# Tuning a nanobody against a bacterial HIT family protein

The surface this nanobody covers lies on a HIT family protein from Bacillaceae. It takes in strand residues, the loops nearby and one face of a helix, offering a mixture of hydrophobic side chains, charged groups and backbone atoms.

Target sequence: METCIFCEIIHKKAEAYIIYENELVCCFLDKFPINKGHVLVVPKKHYQEFSEVDGKSLNEVILISQKVAISLENLLNTDGITIMQENGIFKDVEHYHMHIIPRFKGDGFSW

Starting nanobody: EVQLVESGGGLVQAGGSLRLSCVASGIDIKNDILAWYRQPPGNERDWVATIMGDLPSYADSVKGRFTVSRDNAKNTLYLQMNSLEPEDTATYYCWDLTHDIWGQGTLVTVSS

Predicted complex (target, then binder):
Amino acid sequence: METCIFCEIIHKKAEAYIIYENELVCCFLDKFPINKGHVLVVPKKHYQEFSEVDGKSLNEVILISQKVAISLENLLNTDGITIMQENGIFKDVEHYHMHIIPRFKGDGFSW
Amino acid sequence: EVQLVESGGGLVQAGGSLRLSCVASGIDIKNDILAWYRQPPGNERDWVATIMGDLPSYADSVKGRFTVSRDNAKNTLYLQMNSLEPEDTATYYCWDLTHDIWGQGTLVTVSS
């Protein structure tokens, strides 16, 4: 069985800068951030697609994403926050995750 | 210069308590996301606790025994460690997410 890097992080087999963890989700800094403070909010159970995520895990991902976004806005004095997820062939990791990306004027990021 | 300096570590017998301090200088930690990590001998750093705003979170292994808090007037993050076990032996580090700064660590040794 191929090993999922996010599962390895969740089970403490790979290094990550974990900023928050509870029974359902693990939040850690993106290793290759778009901007300073780029956080990933990841359900601990391995789901590949958004449509597969059970309701409890999905609700927790959304609620924690909100808390992380608010905290980053206040702490980093952001101009905005981009909250996004990708599915299908556009994911770079086959483990469902939400991106919380601090945004600043002139940062060069666009859809 | 921006620094985080941990203190309060030492040798303690199992069942005992210690309070770790992490004093920040050169920055104001008032609204920062702050965390404690620990590195047991011969192992990698493990997450212990985070305080995000005023919301604490704990690793399962320390829940109910450890309490993270901050005193903004003293620019200091604390970790109160109760009911210590030999498995808590580690070098403890504080981390400031907002400024991405680590302290140098304080050693905690719990003897049986």

Nothing here is measured in an experiment: all structures and outcomes are computational predictions. Residues are numbered sequentially along each chain, rather than by an antibody scheme. Each step makes one change to the current lead, the best design so far. At first this is the starting nanobody, which the model cannot place on the target with confidence.

## Step 1: I33T

The nanobody's I33, in CDR1, becomes a smaller, more polar threonine. With the starting pose uncertain, the isoleucine has no reliable contacts to describe.

The variant ranks lower and is dropped. Its placement is also uncertain, so contacts cannot explain the result, though losing hydrophobic surface may play a part.

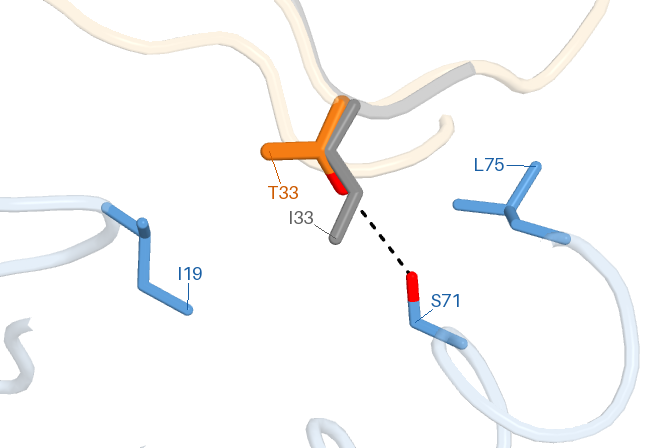
I33T near target residues I19, S71 and L75, with the old side chain in gray, the new one in orange and the target in blue. These views use one predicted model apiece and draw its polar contacts as dashes; the description keeps to bonds found in a majority of the models.

## Step 2: T50I

In CDR2, T50I trades a hydroxyl for more hydrocarbon. The partners of T50 are likewise unknown at this stage.

This change is predicted to be deleterious, and threonine stays. The model still finds no dependable binding mode, leaving the cause open.

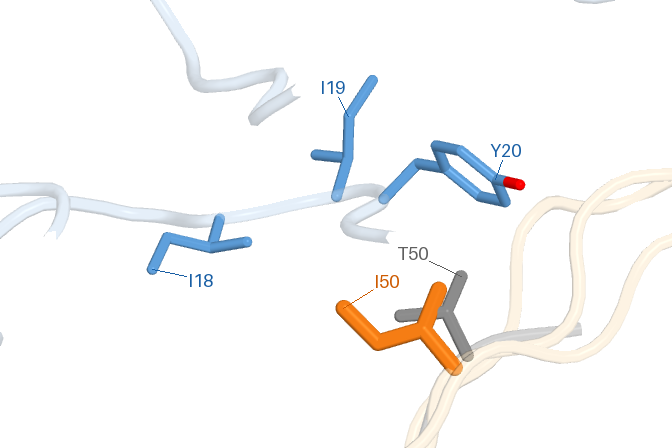
T50I beside target residues I18, I19 and Y20.

## Step 3: N31G

N31G removes a side chain from CDR1. The asparagine has no established contacts in the starting design.

The variant ranks better and becomes the current lead. The model now settles on a pose, in which G31 only grazes the target's L75. So faint a contact hardly explains the gain; glycine's backbone freedom may help the loop settle in this particular sequence.

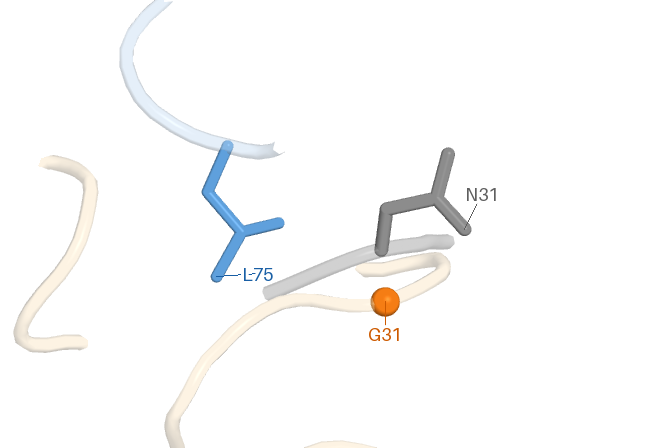
N31G with the target's L75.

## Step 4: T98R

T98, in CDR3, rests against the target's L75 and hydrogen-bonds through its backbone to the target's K36. T98R puts a long, positively charged side chain here.

The design ranks higher, so R98 is carried forward. Arginine keeps the same backbone bond and the same contact with L75. With no new partner in evidence, the contacts do not account for the improvement.

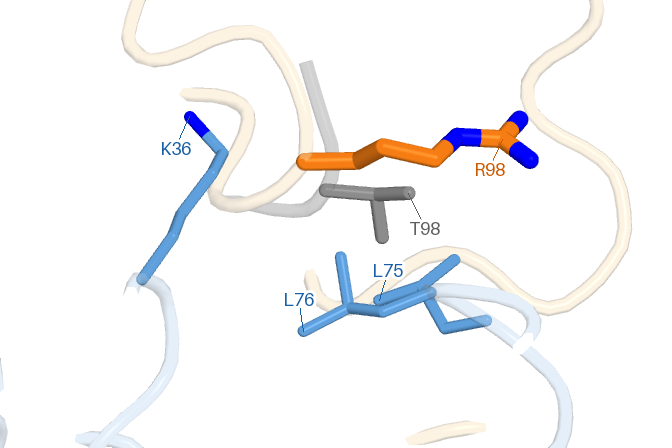
T98R among target residues K36, L75 and L76.

## Step 5: S57Y

The small S57 of CDR2 lies against the target's Y20 and E21 and forms a hydrogen bond to the E21 backbone. S57Y substitutes a large aromatic ring.

It ranks far worse, and the lead keeps serine. The complex is no longer confidently predicted. Tyrosine also has a hydroxyl, but probably holds it too far out to make the same bond, on a ring too bulky for the spot.

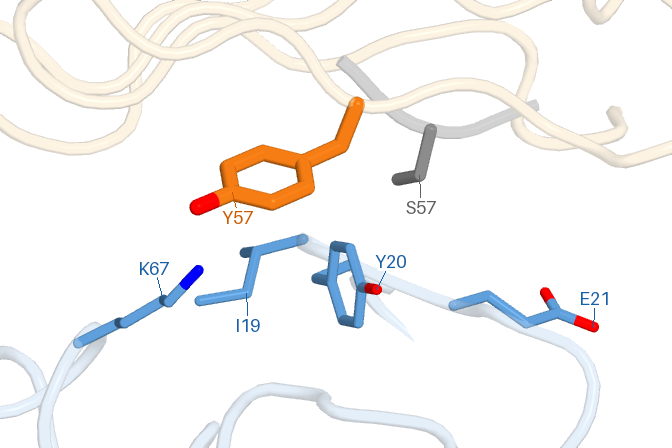
S57Y with target residues I19, Y20, E21 and K67.

## Step 6: L55E

L55, also in CDR2, leans on the target's Y20. L55E replaces this hydrophobic residue with an acidic one.

The change is predicted to be beneficial and joins the lead. E55 still lies against Y20, now hydrogen-bonds to it, and also reaches the target's K67, forming a salt bridge. The likely lesson is that a tyrosine next to a lysine offers polar partners that leucine cannot use, while glutamate's carbon stem preserves some packing.

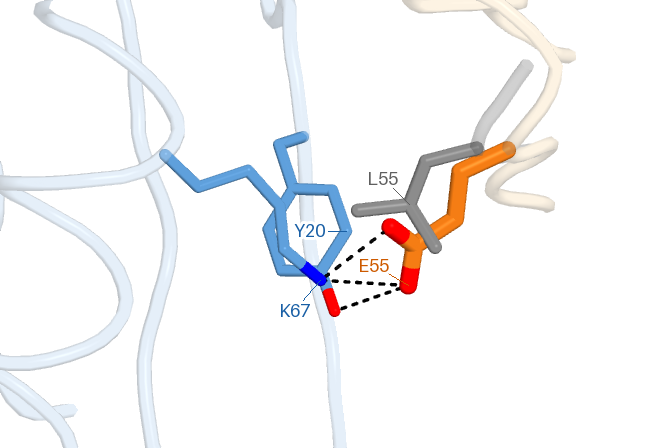
L55E beside the target's Y20 and K67.

## Step 7: W95V

At the base of CDR3, the nanobody's W95 covers the target's Y17 and L29. W95V shrinks it to a short, branched side chain.

The variant ranks much lower and is discarded. V95 only brushes Y17, and the rest of the interface shifts. The nanobody's M52 moves from the target's Y20 to I19, while its L97 and D100 pick up the target's Y17, by packing and a hydrogen bond respectively. Its D32 loses the target's L75, and its W47 loses the target's K12. The broad tryptophan ring seems to steady the whole arrangement.

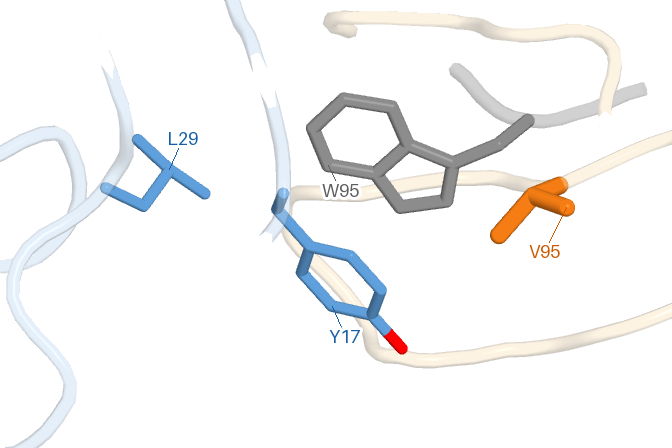
W95V with the target's Y17 and L29.

## Step 8: D32E

D32, in CDR1, sits against the target's L75. D32E keeps the negative charge and lengthens the side chain by one carbon.

The result ranks worse, so aspartate remains. E32 makes only glancing contact with L75. Elsewhere, the nanobody's W47 gains a hydrogen bond to the backbone of the target's I18, and its R98 meets the target's L76, but these do not compensate. Since the charge is unchanged, side-chain length probably matters here.

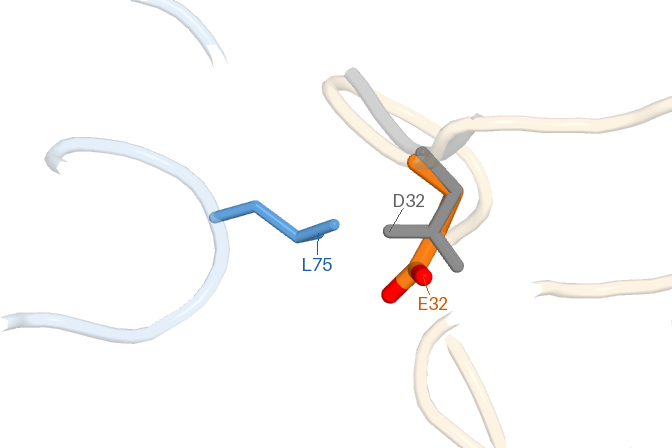
D32E next to the target's L75.

## Step 9: T50L

In the current lead, the nanobody's T50 hydrogen-bonds to the backbone of the target's I18 and nestles against I19. T50L introduces a larger, purely hydrophobic residue.

This is predicted to be strongly deleterious and is not kept. The pose becomes unreliable. Leucine, like the isoleucine of step 2, adds bulk and lacks a hydroxyl, suggesting that this site needs a compact residue able to bond to the target's main chain.

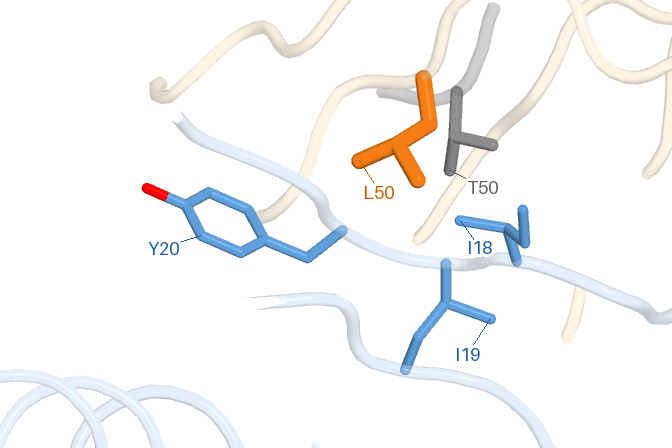
T50L alongside target residues I18, I19 and Y20.

## Step 10: S57Y

S57Y is now made in a lead that carries E55. The nanobody's serine still touches the target's Y20 and E21 and bonds to the E21 backbone.

Again the variant ranks far lower and is set aside, with no trustworthy placement. The nearby salt bridge apparently cannot make up for a ring in place of serine.

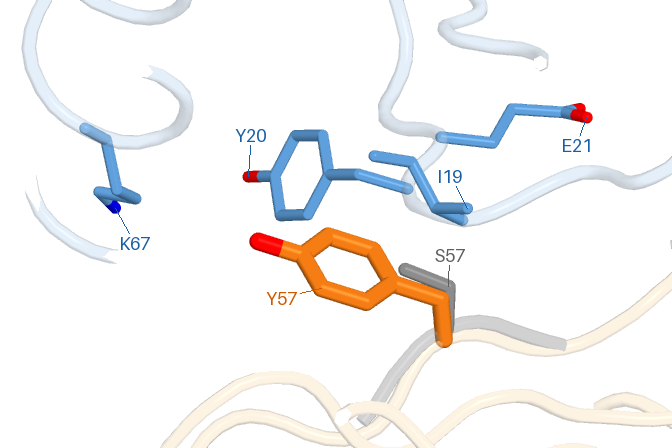
S57Y, laid onto the earlier design's pose, with target residues I19, Y20, E21 and K67.

## Step 11: R98V

The nanobody's R98 contacts the target's L75 and makes a backbone hydrogen bond to K36. R98V removes its charge and much of its length.

The change is predicted to be neutral, and the lead retains arginine. Valine preserves both interactions, as expected for a bond that any of these residues can make through its main chain. Positive charge therefore seems unnecessary here, and why threonine ranks below arginine remains unclear.

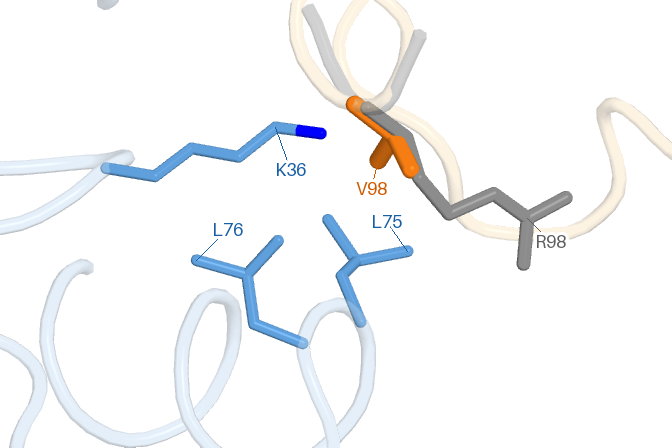
R98V among target residues K36, L75 and L76.

## Step 12: M52P

M52, in CDR2, spans the target's strand residue Y20 and helix residues V68 and S71. M52P exchanges its flexible chain for a rigid ring.

The design ranks much worse, and methionine stays. The model cannot dock the variant with confidence. Proline probably lacks the reach to bridge strand and helix and may also distort the loop; this step cannot separate the two effects.

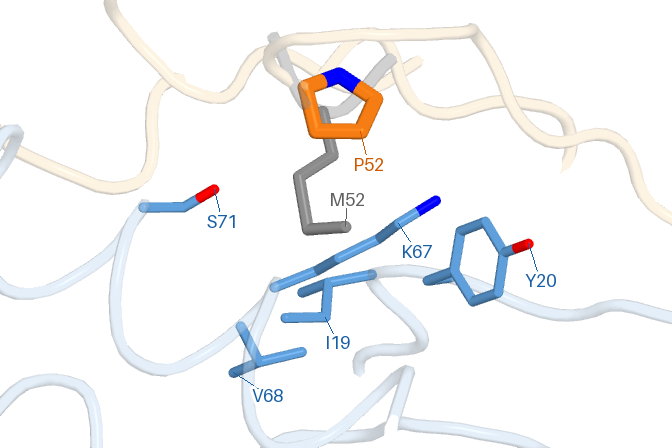
M52P with target residues I19, Y20, K67, V68 and S71.

## Step 13: S57K

S57K places a lysine where the nanobody's serine meets the target's Y20 and E21 and bonds to the latter's backbone.

The variant ranks far worse and is rejected, its binding mode unresolved. A positive charge near a glutamate looks attractive on paper, but serine's bond is to the main chain of E21. A long lysine is probably ill suited to so close an approach.

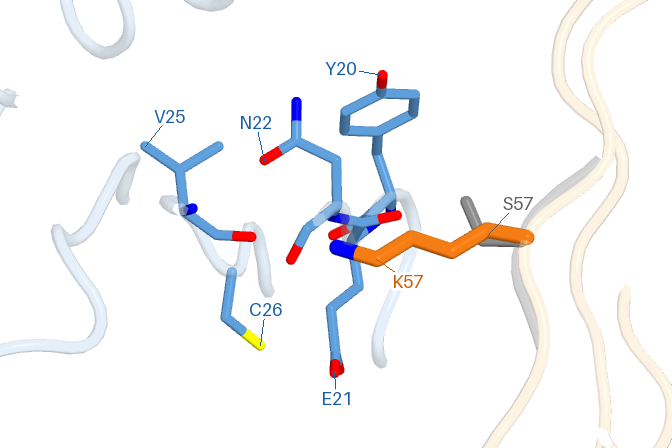
S57K, laid onto the earlier design's pose, with target residues Y20, E21, N22, V25 and C26.

## Step 14: S57Q

S57Q puts an uncharged amide at the same CDR2 position, replacing the serine that lies against the target's Y20 and E21.

This too is predicted to be strongly deleterious, with no convincing pose, so S57 stays. Aromatic, basic and neutral polar replacements all fare alike. Each is larger than serine, which points to limited room.

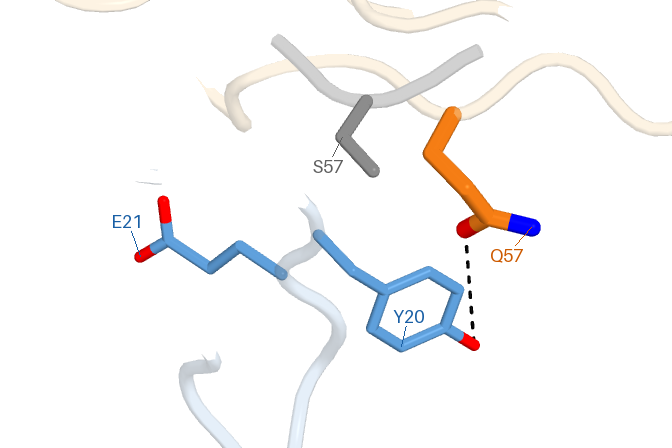
S57Q beside the target's Y20 and E21.

## Step 15: L97A

L97, in CDR3, lightly touches the target's I19, L29, K36 and L75. L97A trims it to a methyl group.

The variant ranks far lower, and leucine is retained. A97 has no consistent contact with the target. Although each of leucine's contacts is faint, together they may fill a mostly hydrophobic gap that alanine leaves empty.

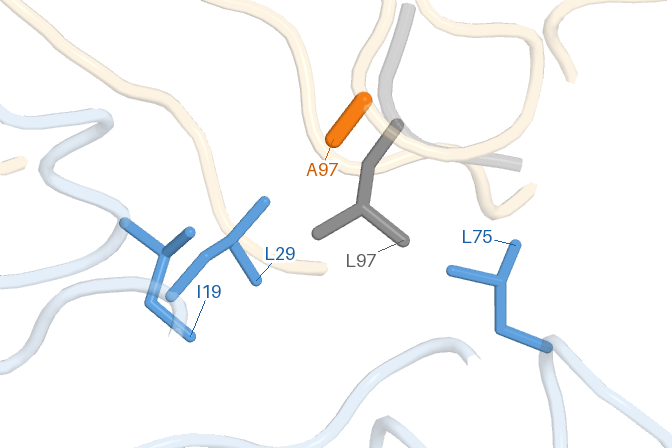
L97A with target residues I19, L29 and L75.

## Step 16: G31N

G31, in CDR1, just skims the target's L75. G31N restores the starting residue, now in the company of E55 and R98.

The design ranks higher and becomes the current lead. N31 rests against the target's N74, while the nanobody's T50 gains packing with the target's I18 and its L97 settles against the target's L75. These contacts plausibly explain the gain. Step 3 favors the opposite change, so the preference here appears to depend on the rest of the sequence: asparagine may pay off only once other residues secure the pose.

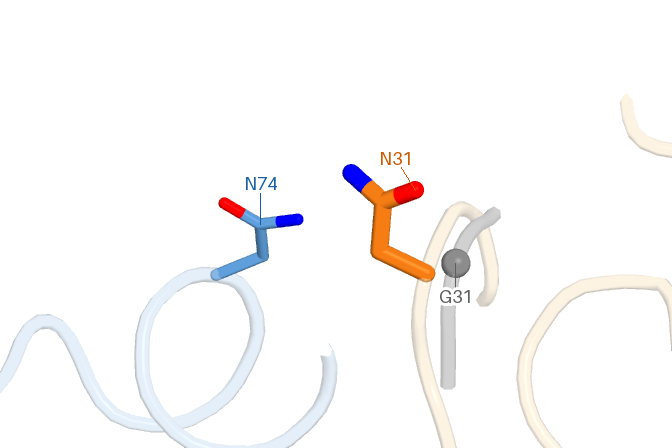
G31N next to the target's N74.

## Step 17: D32M

The nanobody's D32 still lies against the target's L75. D32M offers that leucine a longer, hydrophobic neighbor.

It ranks much worse and is not adopted. The predicted placement is no longer dependable. Both methionine and glutamate are longer than aspartate, so a short side chain may suit the space or the loop's shape. Losing the charge could add to the cost, though the contacts do not show this.

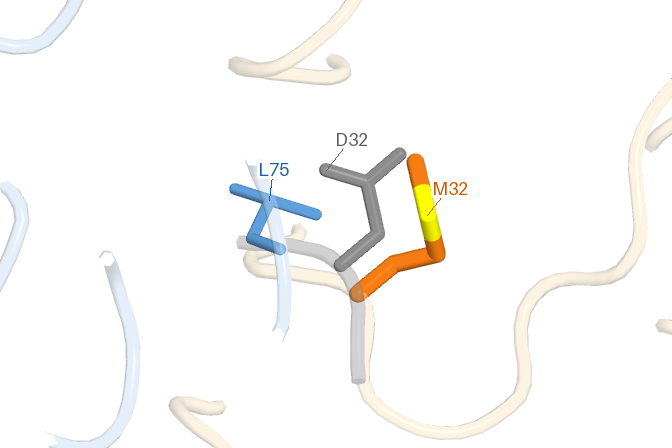
D32M beside the target's L75.

## Step 18: W95F

The nanobody's W95 now lies across the target's Y17, I19 and L29. W95F keeps an aromatic side chain but makes it smaller.

The change is predicted to be highly deleterious, and tryptophan stays. The model loses confidence in the pose. Taken with the valine result, this suggests that the patch needs tryptophan's full size and shape, beyond simple hydrophobic or aromatic character.

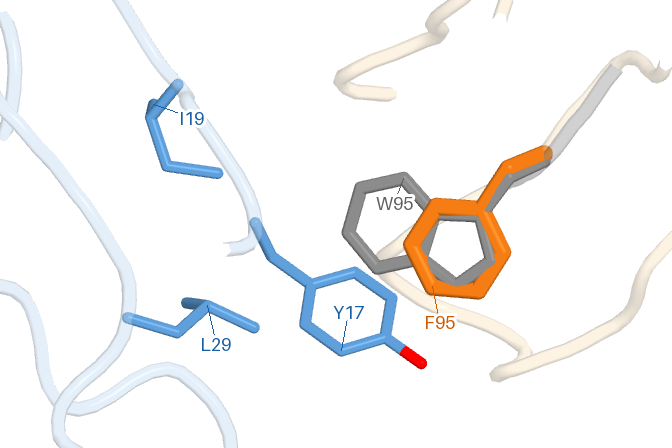
W95F, laid onto the earlier design's pose, with target residues Y17, I19 and L29.

## Step 19: L97W

In the current lead, the nanobody's L97 sits against the target's L75. L97W greatly enlarges this side chain.

The variant ranks far lower, leaving the lead unchanged. W97 reaches the target's L29, G37, L72, L75 and L76, but the nanobody's T50 loses its packing with the target's I18, and its W95 loses the target's I19. The ring probably props the neighboring interface apart. Extra contacts at one position can come at the expense of the overall fit.

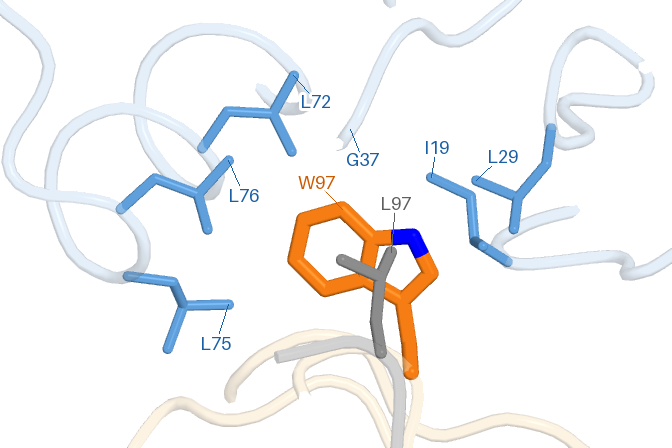
L97W among target residues I19, L29, G37, L72, L75 and L76.

## The final design

The best design overall is the lead from step 16: EVQLVESGGGLVQAGGSLRLSCVASGIDIKNDILAWYRQPPGNERDWVATIMGDEPSYADSVKGRFTVSRDNAKNTLYLQMNSLEPEDTATYYCWDLRHDIWGQGTLVTVSS

It differs from the start by L55E and T98R, since position 31 has returned to asparagine. It ranks far better than the starting nanobody, and its interface is confidently predicted.

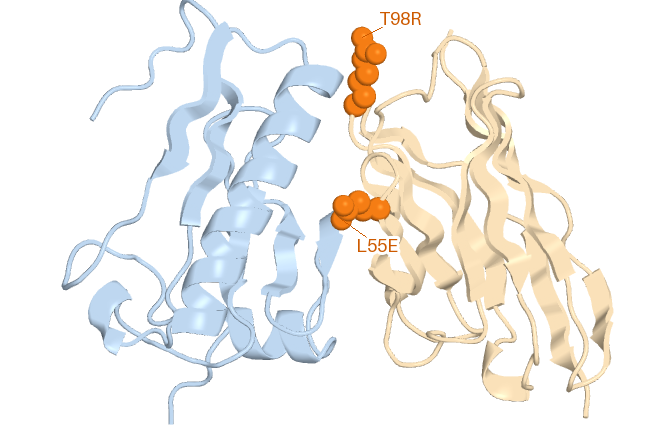
The whole final complex, with the target in pale blue, the nanobody in pale orange and the side chains that differ from the start as orange spheres.

## What this target wants from a binder

The predictions favor closely fitted hydrophobic side chains over the target's Y17, I19, L29 and L75, with tryptophan at nanobody position 95 and leucine at 97. The nanobody's I33 also covers I19 and L75, and its M52 links the target's Y20 to the helix.

Along the target's backbone at I18 and E21, the model favors small hydrogen-bonding residues: threonine at nanobody position 50 and serine at 57. It prefers glutamate at 55, paired with the target's K67, and a short aspartate at 32. Asparagine is favored at 31 once E55 and R98 are present, while 98 accepts arginine or valine about equally.

The nanobody's framework takes part too, with Y37 bonding to the backbone of the target's A16 and I18, and W47 and W102 adding packing. Its E44 and D60 lie near like charges, the target's E15 and E21, but none of these framework positions is varied here.

The predictions argue against enlarging nanobody positions 32, 50 or 57, shrinking 33 or 95, putting proline at 52, or making 97 much smaller or larger. They favor adding a polar interaction where the target offers a partner, while preserving the fit around it.